# Side-chain swaps in a nanobody against cyanate hydratase

The target was cyanate hydratase from Streptophytina: MEGGGGERAVGVVRRLMAAKAESRKSFSEIGEEAGLTNVYVAQLLRRQAQLKPETAPALRAAVPGLTDDLVALMMEPPFRSYHPDIVHEPAIYRLNEAVMHFGESIKEIINEEFGDGIMSAIDFYCSVDKVQGADGKDRVVVTFDGKYLPYSEQRSDHMMSRLTRKTS

The starting nanobody, numbered sequentially along its chain: QVQLVESGGGLVQAGGSLRLSCAASGIAVSEYSMAWYRQDPGKQRALVARILRSGRTNYDDSVKGRFTISRDNAKNTVHLQMNSLKPEDTAVYYCNALRVSLRLNYWGQGTQVTVSS

Co-folded model of the target and the binder:
């Protein structure tokens, strides 16, 4: 079940990445053409995001190798996962380290400016940009832009699954 | 403050040429996807030509081979060379600067191009 679904997903991802390679475009170039963040383009082609019908025409224009059957597969709900070993990749664990090292300060500022809550990773935009610093050297900018979500007050009369629907 | 100022529009006879210019201030054109759009009366703006941050270009099929978009980073300008103009090229042309990752989208005020038969 998991192995069968995972093997089909790997095969589809290989075909999607081949279509990108044939286009000779970067994730950033595809994103600029399709109106998507570069990370989201990567998520679509890695089957970590679901392609919406309204987005498909622009993505297909940007990546001509996307066949009808690939587009249909991209519109199915994906199985979201990641390789456990990604935490050992230095480019990634440095981001985790930054979150942990600065995390208390980040939370304090969120509290002051928004309230007790979080930044959504569902209503969320992620991008990686190359910018030049004042010293002329390249800098990596990772943007996390997510909806502010306050914690709900867990009142028993608000537990919607336990509310009785009134009959007229 | 970001400004995009178009120039170079005007009246030209069919078969003629025009060179549109877009002078940018407040942004570096090298950091944006720069484009020219046209607007016909009663219609939404339509893409004519685009140059990505990488330098890759895209053209609407109706202008391929006749129009060339270019960018001059040193002068912070974008150009549209319009050759072999036809009466159907008559429209208001707008300069656009887009950076998807930052949700930044800027427009100029437009320049009229009129091609007489």
């Amino acid at each position: 079940m998991e192995g069968g679904g995972g093997e089909r997903a790997v095969g589809v991802v290989r075909r999607l990445m081949a279509a990108k390679a044939e286009s000779r475009k970067s994730f950033s170039e595809i994103g600029e053409e399709a109106g998507l963040t570069n990370v989201y383009v990567a998520q679509l082609l890695r089957r970590q995001a679901q392609l919406k019908p309204e987005t498909a025409p622009a993505l297909r224009a940007a990546v001509p190798g996307l066949t009808d059957d690939l587009v249909a597969l991209m519109m199915e709900p994906p199985f979201r996962s990641y390789h456990p070993d990604i935490v050992h990749e230095p480019a990634i664990y440095r981001l985790n380290e930054a979150v942990m090292h600065f995390g208390e300060s980040i939370k304090e500022i969120i509290n002051e400016e928004f309230g007790d809550g979080i930044m959504s990773a569902i209503d969320f935009y992620c991008s990686v940009d190359k910018v030049q610093g004042a010293d002329g050297k390249d800098r990596v900018v990772v943007t996390f832009d997510g909806k502010y979500l306050p914690y709900s007050e867990q009142r028993s009369d608000h537990m919607m699954s336990r509310l009785t629907r009134k009959t007229s | 403050q970001v400004q995009l100022v178009e120039s170079g529009g005007g009246l030209v006879q069919a078969g003629g040429s025009l060179r549109l210019s877009c002078a940018a201030s407040g942004i570096a054109v090298s950091e944006y996807s720069m484009a020219w759009y046209r607007q016909d009366p009663g219609k939404q703006r339509a893409l004519v030509a685009r140059i990505l941050r990488s330098g890759r270009t895209n053209y609407d099929d109706s202008v391929k081979g006749r129009f060339t978009i270019s960018r001059d980073n040193a002068k912070n300008t974008v150009h549209l060379q319009m050759n072999s103009l036809k009466p159907e090229d008559t429209a208001v042309y707008y300069c656009n600067a887009l950076r998807v990752s930052l949700r930044l989208n800027y427009w100029g005020q437009g320049t009229q191009v009129t091609v007489s038969s």

All structures and binding outcomes here were predicted computationally, not measured.

## Serine 54 to asparagine, arginine 56 to glycine, valine 100 to isoleucine

The variant combining serine 54 to asparagine, arginine 56 to glycine and valine 100 to isoleucine showed greatly reduced predicted binding. In the starting binder's CDR2, Ser54 hydrogen-bonded to target Glu29 and Arg56 formed a salt bridge with it, while Val100 in CDR3 lay against target Gly35 and Leu36. The variant could not be placed reliably, and no single swap could be blamed. The start remained the incumbent, the best design so far.

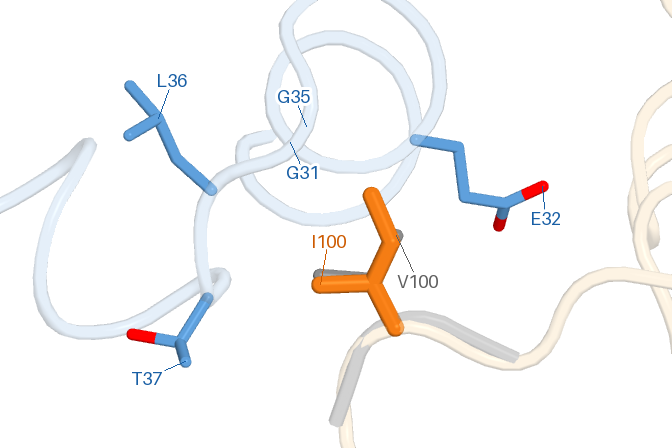
Valine 100 to isoleucine, overlaid on the earlier pose near target Gly35 and Leu36, with the old side chain gray, the new one orange and target residues blue. The close-ups each come from a single predicted structure, whose polar contacts are dashed; the text follows the consensus of the predictions, so the two can differ.

## Serine 33 to asparagine

Serine 33 to asparagine likely disfavored complex formation, and strongly. This CDR1 serine only grazed target Glu32, and the variant had no dependable pose. So slight a contact did not explain the loss, although asparagine's longer side chain may have fitted poorly.

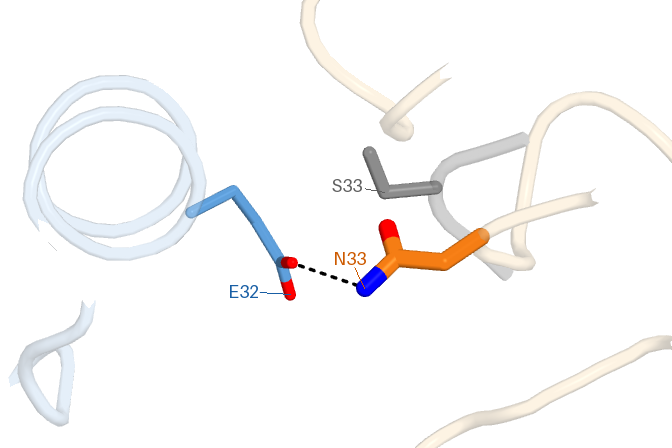
Serine 33 to asparagine beside target Glu32.

## Arginine 103 to isoleucine

Following arginine 103 to isoleucine in CDR3, the complex showed impaired predicted binding. The arginine had rested on target Tyr125 and formed a salt bridge with Asp145. The variant's placement was uncertain. A hydrophobic side chain may have suited this polar spot badly, which did not prove that the bridge itself was needed.

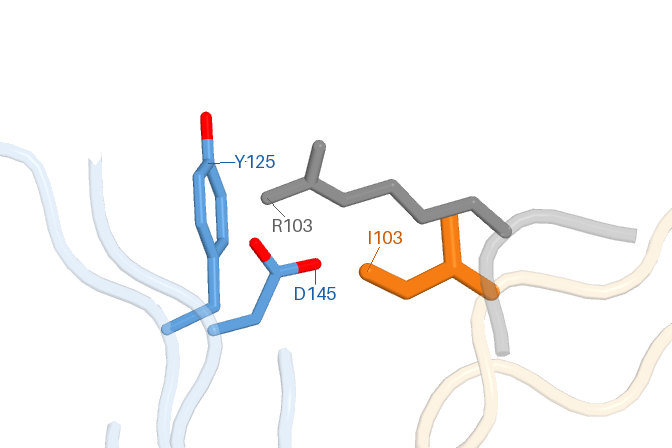
Arginine 103 to isoleucine near target Tyr125 and Asp145.

## Serine 101 to aspartate

With serine 101 to aspartate, the binder's predicted hold loosened. The CDR3 serine had hydrogen-bonded to Asp129 on a target strand. No trustworthy pose emerged, but repulsion between neighboring carboxylates was a plausible cause.

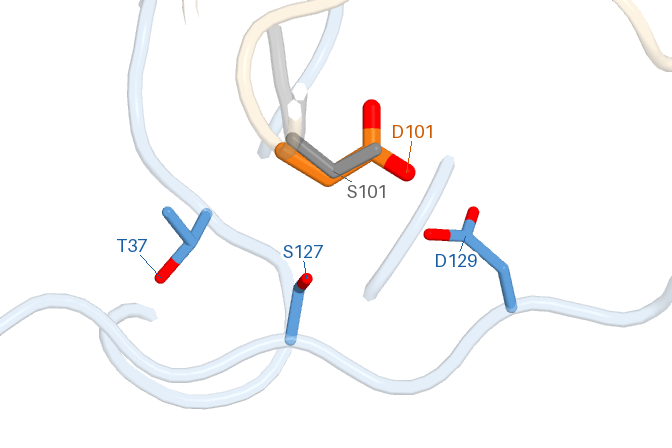
Serine 101 to aspartate near target Ser127 and Asp129.

## Leucine 52 to phenylalanine, arginine 99 to phenylalanine, asparagine 105 to aspartate

Against the incumbent, the variant with leucine 52 to phenylalanine, arginine 99 to phenylalanine and asparagine 105 to aspartate lost heavily on predicted affinity. Binder Leu52 had nestled against Glu29, Glu32 and Glu33 on a target helix. In CDR3, Arg99 had paired with target Asp129, and Asn105 had no lasting contact. With the pose unresolved, the effects of bulk and charge could not be separated.

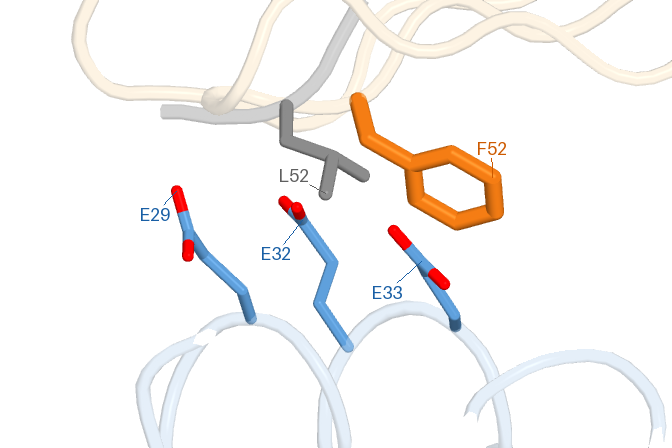
Leucine 52 to phenylalanine against target Glu29, Glu32 and Glu33.

## Arginine 56 to isoleucine

The binder carrying arginine 56 to isoleucine fell far short of the incumbent in predicted binding. Besides its salt bridge to target Glu29, the arginine had lain along Lys25 and hydrogen-bonded to the backbone of Arg24. The variant found no reliable placement, probably because isoleucine offered neither the reach, the charge nor the hydrogen-bond donors.

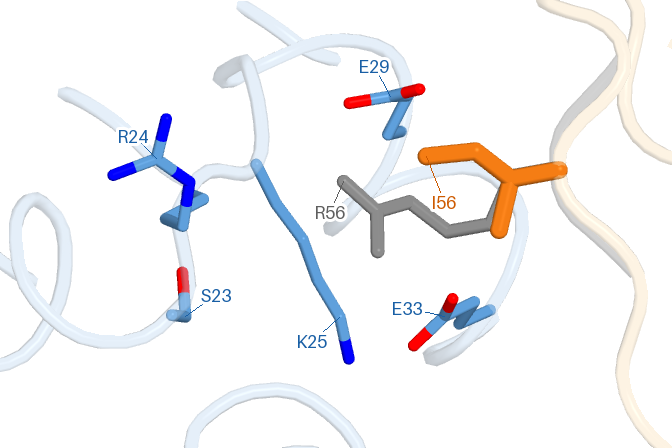
Arginine 56 to isoleucine, overlaid on the earlier pose near target Arg24, Lys25 and Glu29.

## Leucine 52 to histidine

The leucine 52 to histidine variant showed sharply reduced predicted binding and no dependable pose. Glutamates carry nonpolar carbons beneath their charged tips, so leucine can sit comfortably among target Glu29, Glu32 and Glu33. A flat, polar ring presumably matched that surface less well.

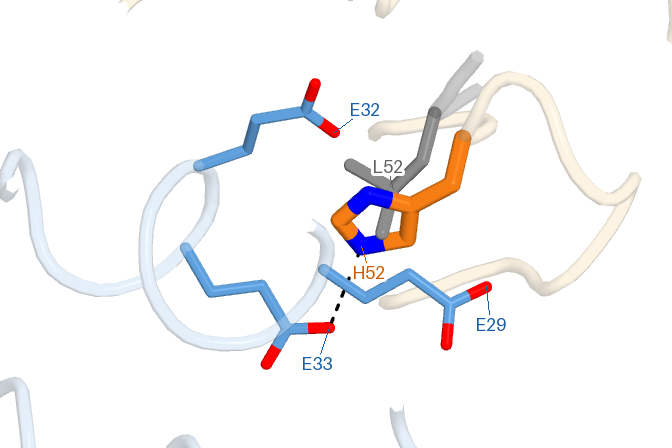
Leucine 52 to histidine against target Glu29, Glu32 and Glu33.

## Serine 101 to asparagine

Serine 101 to asparagine likely favored complex formation. Like serine, the asparagine hydrogen-bonded to target Asp129, but it also reached the backbone of Asn38 and fitted against Ser127 and Asp129. Binder Val100 gained contact with target Glu32. A neutral amide, able to donate and accept hydrogen bonds, apparently bridged the target's helix and strand. This variant became the incumbent.

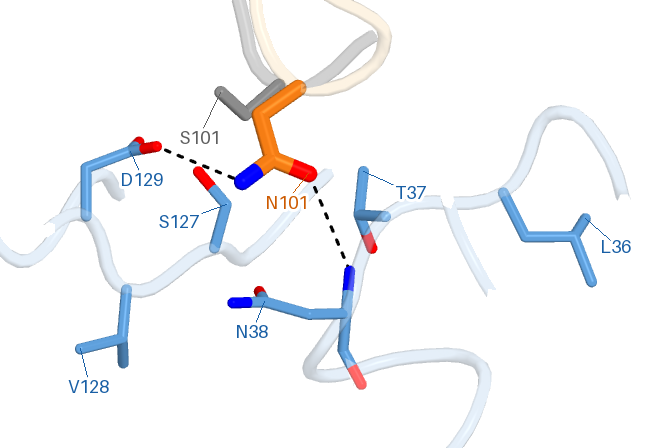
Serine 101 to asparagine near target Asn38, Ser127 and Asp129.

## Valine 100 to tyrosine

Following valine 100 to tyrosine, the complex showed severely impaired predicted binding. The tyrosine kept valine's contacts with target Gly35 and Leu36 and hydrogen-bonded to the Gly35 backbone, but lost Glu32. Although new contacts appeared elsewhere, binder Arg53 lost its backbone hydrogen bond and close fit to target Glu32, and binder Asn101 let go of the target's Asn38 backbone. The large ring seemed to displace more valuable interactions than it supplied.

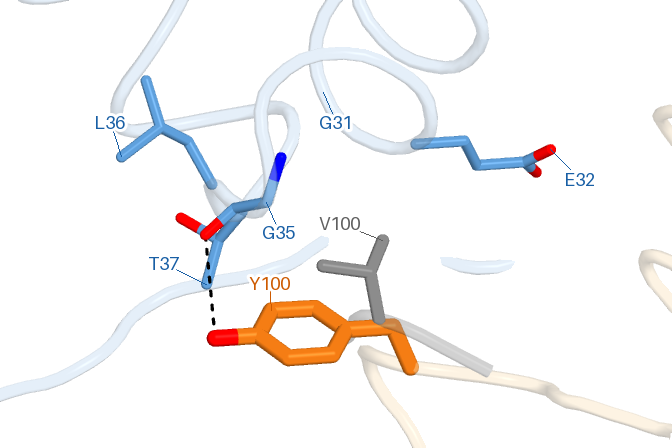
Valine 100 to tyrosine near target Glu32, Gly35 and Leu36.

## Arginine 53 to asparagine, serine 54 to aspartate, leucine 98 to asparagine

With arginine 53 to asparagine, serine 54 to aspartate and leucine 98 to asparagine, the predicted hold loosened greatly, leaving the pose uncertain. Binder Arg53 had engaged target Glu32 and Asp129, Ser54 had bonded to Glu29, and Leu98 had merely brushed Glu32. Removing a positive charge and adding a negative one probably suited this acidic face poorly, though no swap was isolated.

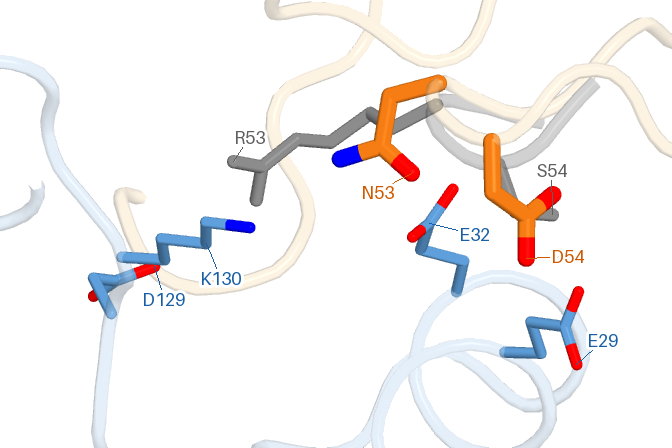
Arginine 53 to asparagine and serine 54 to aspartate, overlaid on the earlier pose near target Glu29, Glu32 and Asp129.

## Leucine 52 to glutamine

Against the incumbent, the leucine 52 to glutamine variant lost badly on predicted affinity and could not be positioned with confidence. Glutamine could in principle hydrogen-bond to the target glutamates that leucine touched. As with histidine, the result suggested that nonpolar fit mattered more here.

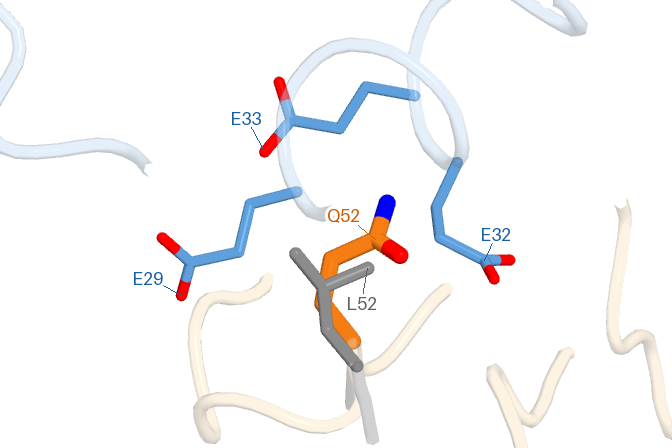
Leucine 52 to glutamine against target Glu29, Glu32 and Glu33.

## Arginine 56 to asparagine, leucine 98 to asparagine, valine 100 to phenylalanine

The binder carrying arginine 56 to asparagine, leucine 98 to asparagine and valine 100 to phenylalanine was predicted to bind far less well than the incumbent. It had no reliable pose. It gave up the arginine that spanned target Arg24, Lys25 and Glu29, and put a ring where valine had met Glu32, Gly35 and Leu36. Both changes resembled earlier losses, but their shares were unknown.

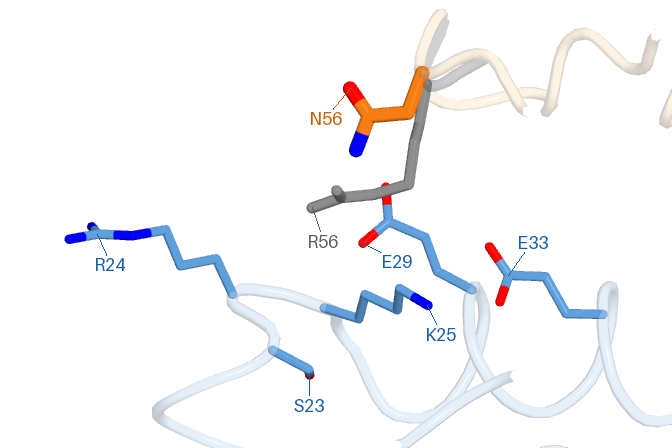
Arginine 56 to asparagine, overlaid on the earlier pose near target Arg24, Lys25 and Glu29.

## Leucine 102 to tryptophan

The leucine 102 to tryptophan variant showed improved predicted binding. The CDR3 leucine had made no persistent contact, whereas tryptophan lay against target Asp129 and hydrogen-bonded to it. The indole's broad face and NH donor probably put an idle position to use. This variant became the incumbent.

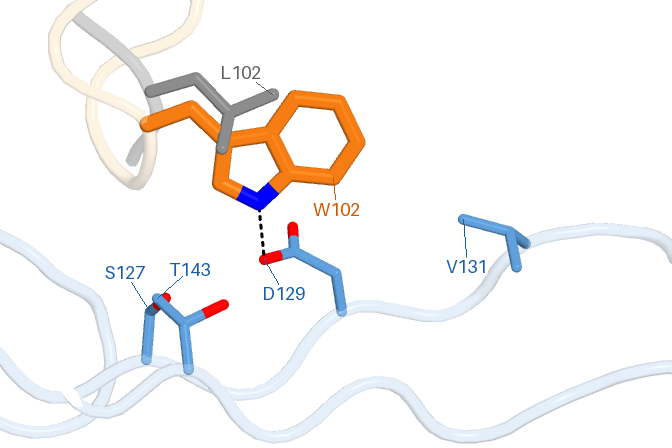
Leucine 102 to tryptophan near target Asp129 and Thr143.

## Asparagine 101 to histidine

Asparagine 101 to histidine likely disfavored complex formation. Histidine preserved the hydrogen bonds to target Asn38 and Asp129 and added contact with Thr37. However, binder Val100 came away from target Leu36, and binder Trp102 no longer lay against Asp129. The ring may have crowded its neighbors.

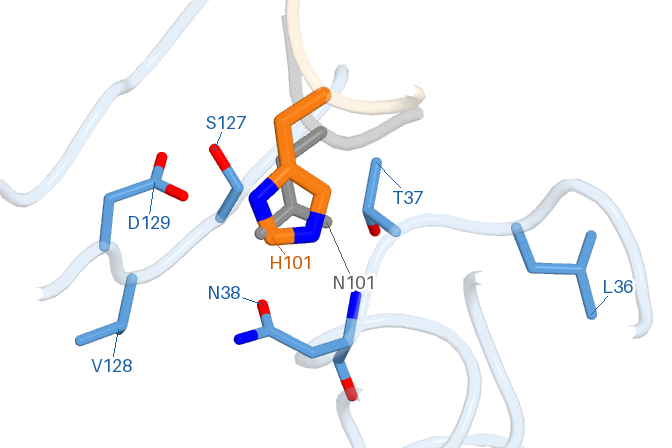
Asparagine 101 to histidine near target Thr37, Asn38 and Asp129.

## Arginine 99 to histidine

Following arginine 99 to histidine, the complex showed improved predicted binding, and the variant became the incumbent. The arginine's salt bridge with target Asp129 gave way to a glancing contact, so the contacts did not explain the gain. Possibly that aspartate was already well served by binder Asn101 and Trp102.

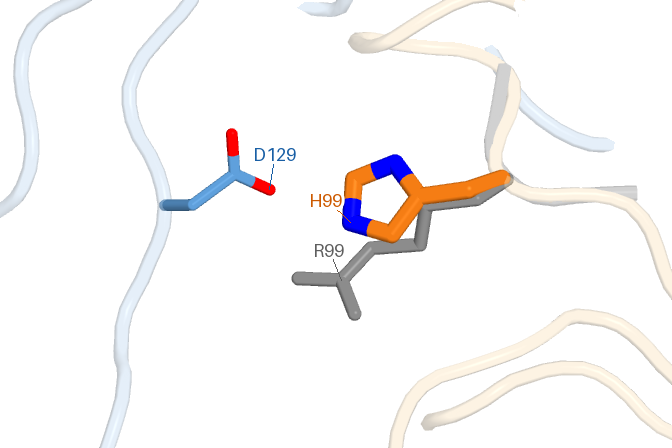
Arginine 99 to histidine beside target Asp129.

## Serine 33 to threonine, arginine 53 to lysine, arginine 103 to serine

With serine 33 to threonine, arginine 53 to lysine and arginine 103 to serine, the predicted hold tightened. Binder Thr33 hydrogen-bonded to target Glu32, which serine had only skimmed. Binder Lys53 kept the backbone hydrogen bond and fit to Glu32 and the salt bridge to Asp129, but not the bridge to Glu32. Binder Ser103 lost touch with target Tyr125 and Asp145, so those contacts were dispensable in this combination. No swap could be credited alone, and all were carried into the new incumbent.

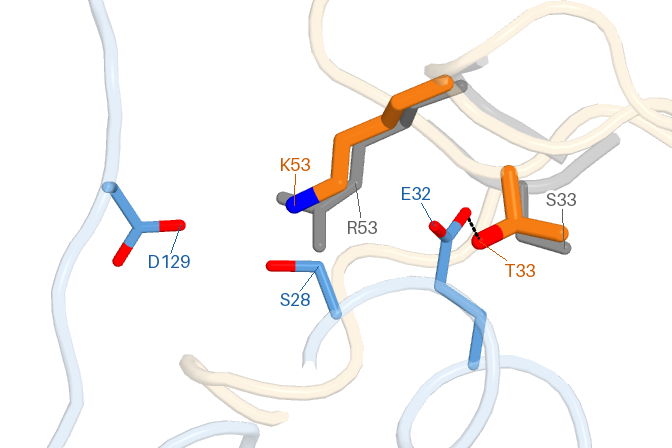
Arginine 53 to lysine and serine 33 to threonine near target Glu32 and Asp129.

## Asparagine 101 to alanine

Against the incumbent, the asparagine 101 to alanine variant lost by a wide margin on predicted affinity. Alanine dropped the hydrogen bonds to target Asn38 and Asp129 and scarcely reached the strand. Binder Trp102 also lost its grip on Asp129, suggesting that the asparagine helped to position it.

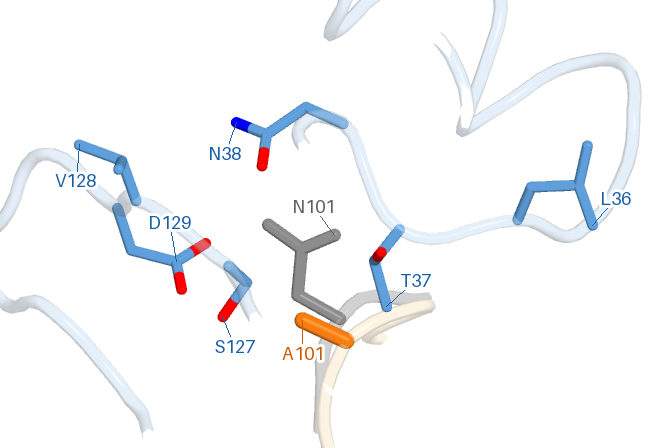
Asparagine 101 to alanine near target Asn38, Ser127 and Asp129.

## Valine 100 to isoleucine, asparagine 101 to serine, tryptophan 102 to leucine

The binder carrying valine 100 to isoleucine, asparagine 101 to serine and tryptophan 102 to leucine underperformed the incumbent in predicted binding. Its Ile100 added contact with target Leu36. Its Ser101 bonded to target Ser127 and Asp129 but missed Asn38, and its Leu102 lacked tryptophan's bonds to Asp129 and Thr143. Undoing two earlier gains probably explained the loss, leaving isoleucine's own effect unclear.

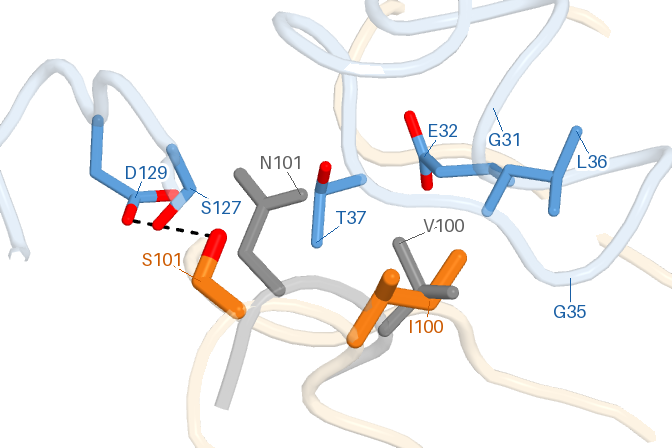
Asparagine 101 to serine and valine 100 to isoleucine near target Gly35, Leu36, Ser127 and Asp129.

## The final design

The best design carried Thr33, Lys53, His99, Asn101, Trp102 and Ser103. It had a confidently modelled interface and was predicted to bind far better than the start.

Its sequence: QVQLVESGGGLVQAGGSLRLSCAASGIAVSEYTMAWYRQDPGKQRALVARILKSGRTNYDDSVKGRFTISRDNAKNTVHLQMNSLKPEDTAVYYCNALHVNWSLNYWGQGTQVTVSS

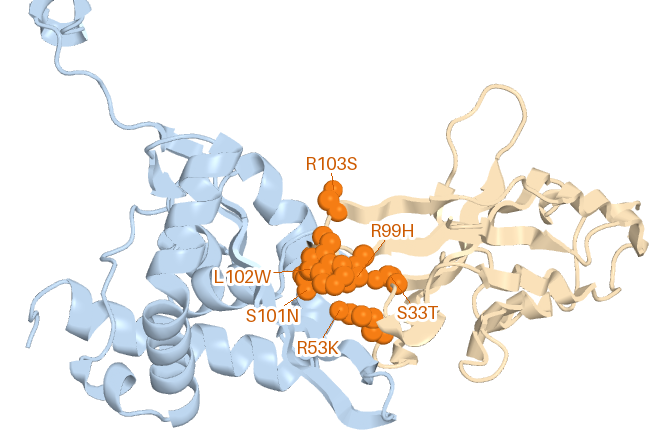
The final complex, with the target pale blue, the binder pale orange and the changed side chains as orange spheres.

## What this target wants from a binder

The predictions favored a binder that spanned two acidic patches of the target: the helix bearing Glu29, Glu32 and Glu33, and the strand around Asp129. Against the helix, they favored nonpolar leucine at binder position 52 and long, positive arginine at 56. The best design added small hydroxyl side chains at 33 and 54, asparagine at 58 to bond with target Glu33, and lysine at 53 to link the patches.

In CDR3, the predictions favored compact valine at 100, a neutral amide at 101 joining target Asn38 to Asp129, and tryptophan at 102. Salt bridges from binder positions 99 and 103 were not essential.

They disfavored polar replacements at binder position 52, loss of arginine at 56, asparagine at 33, tyrosine at 100 and isoleucine at 103. At 101, they argued against a negative charge, a bulkier ring or a side chain unable to hydrogen-bond.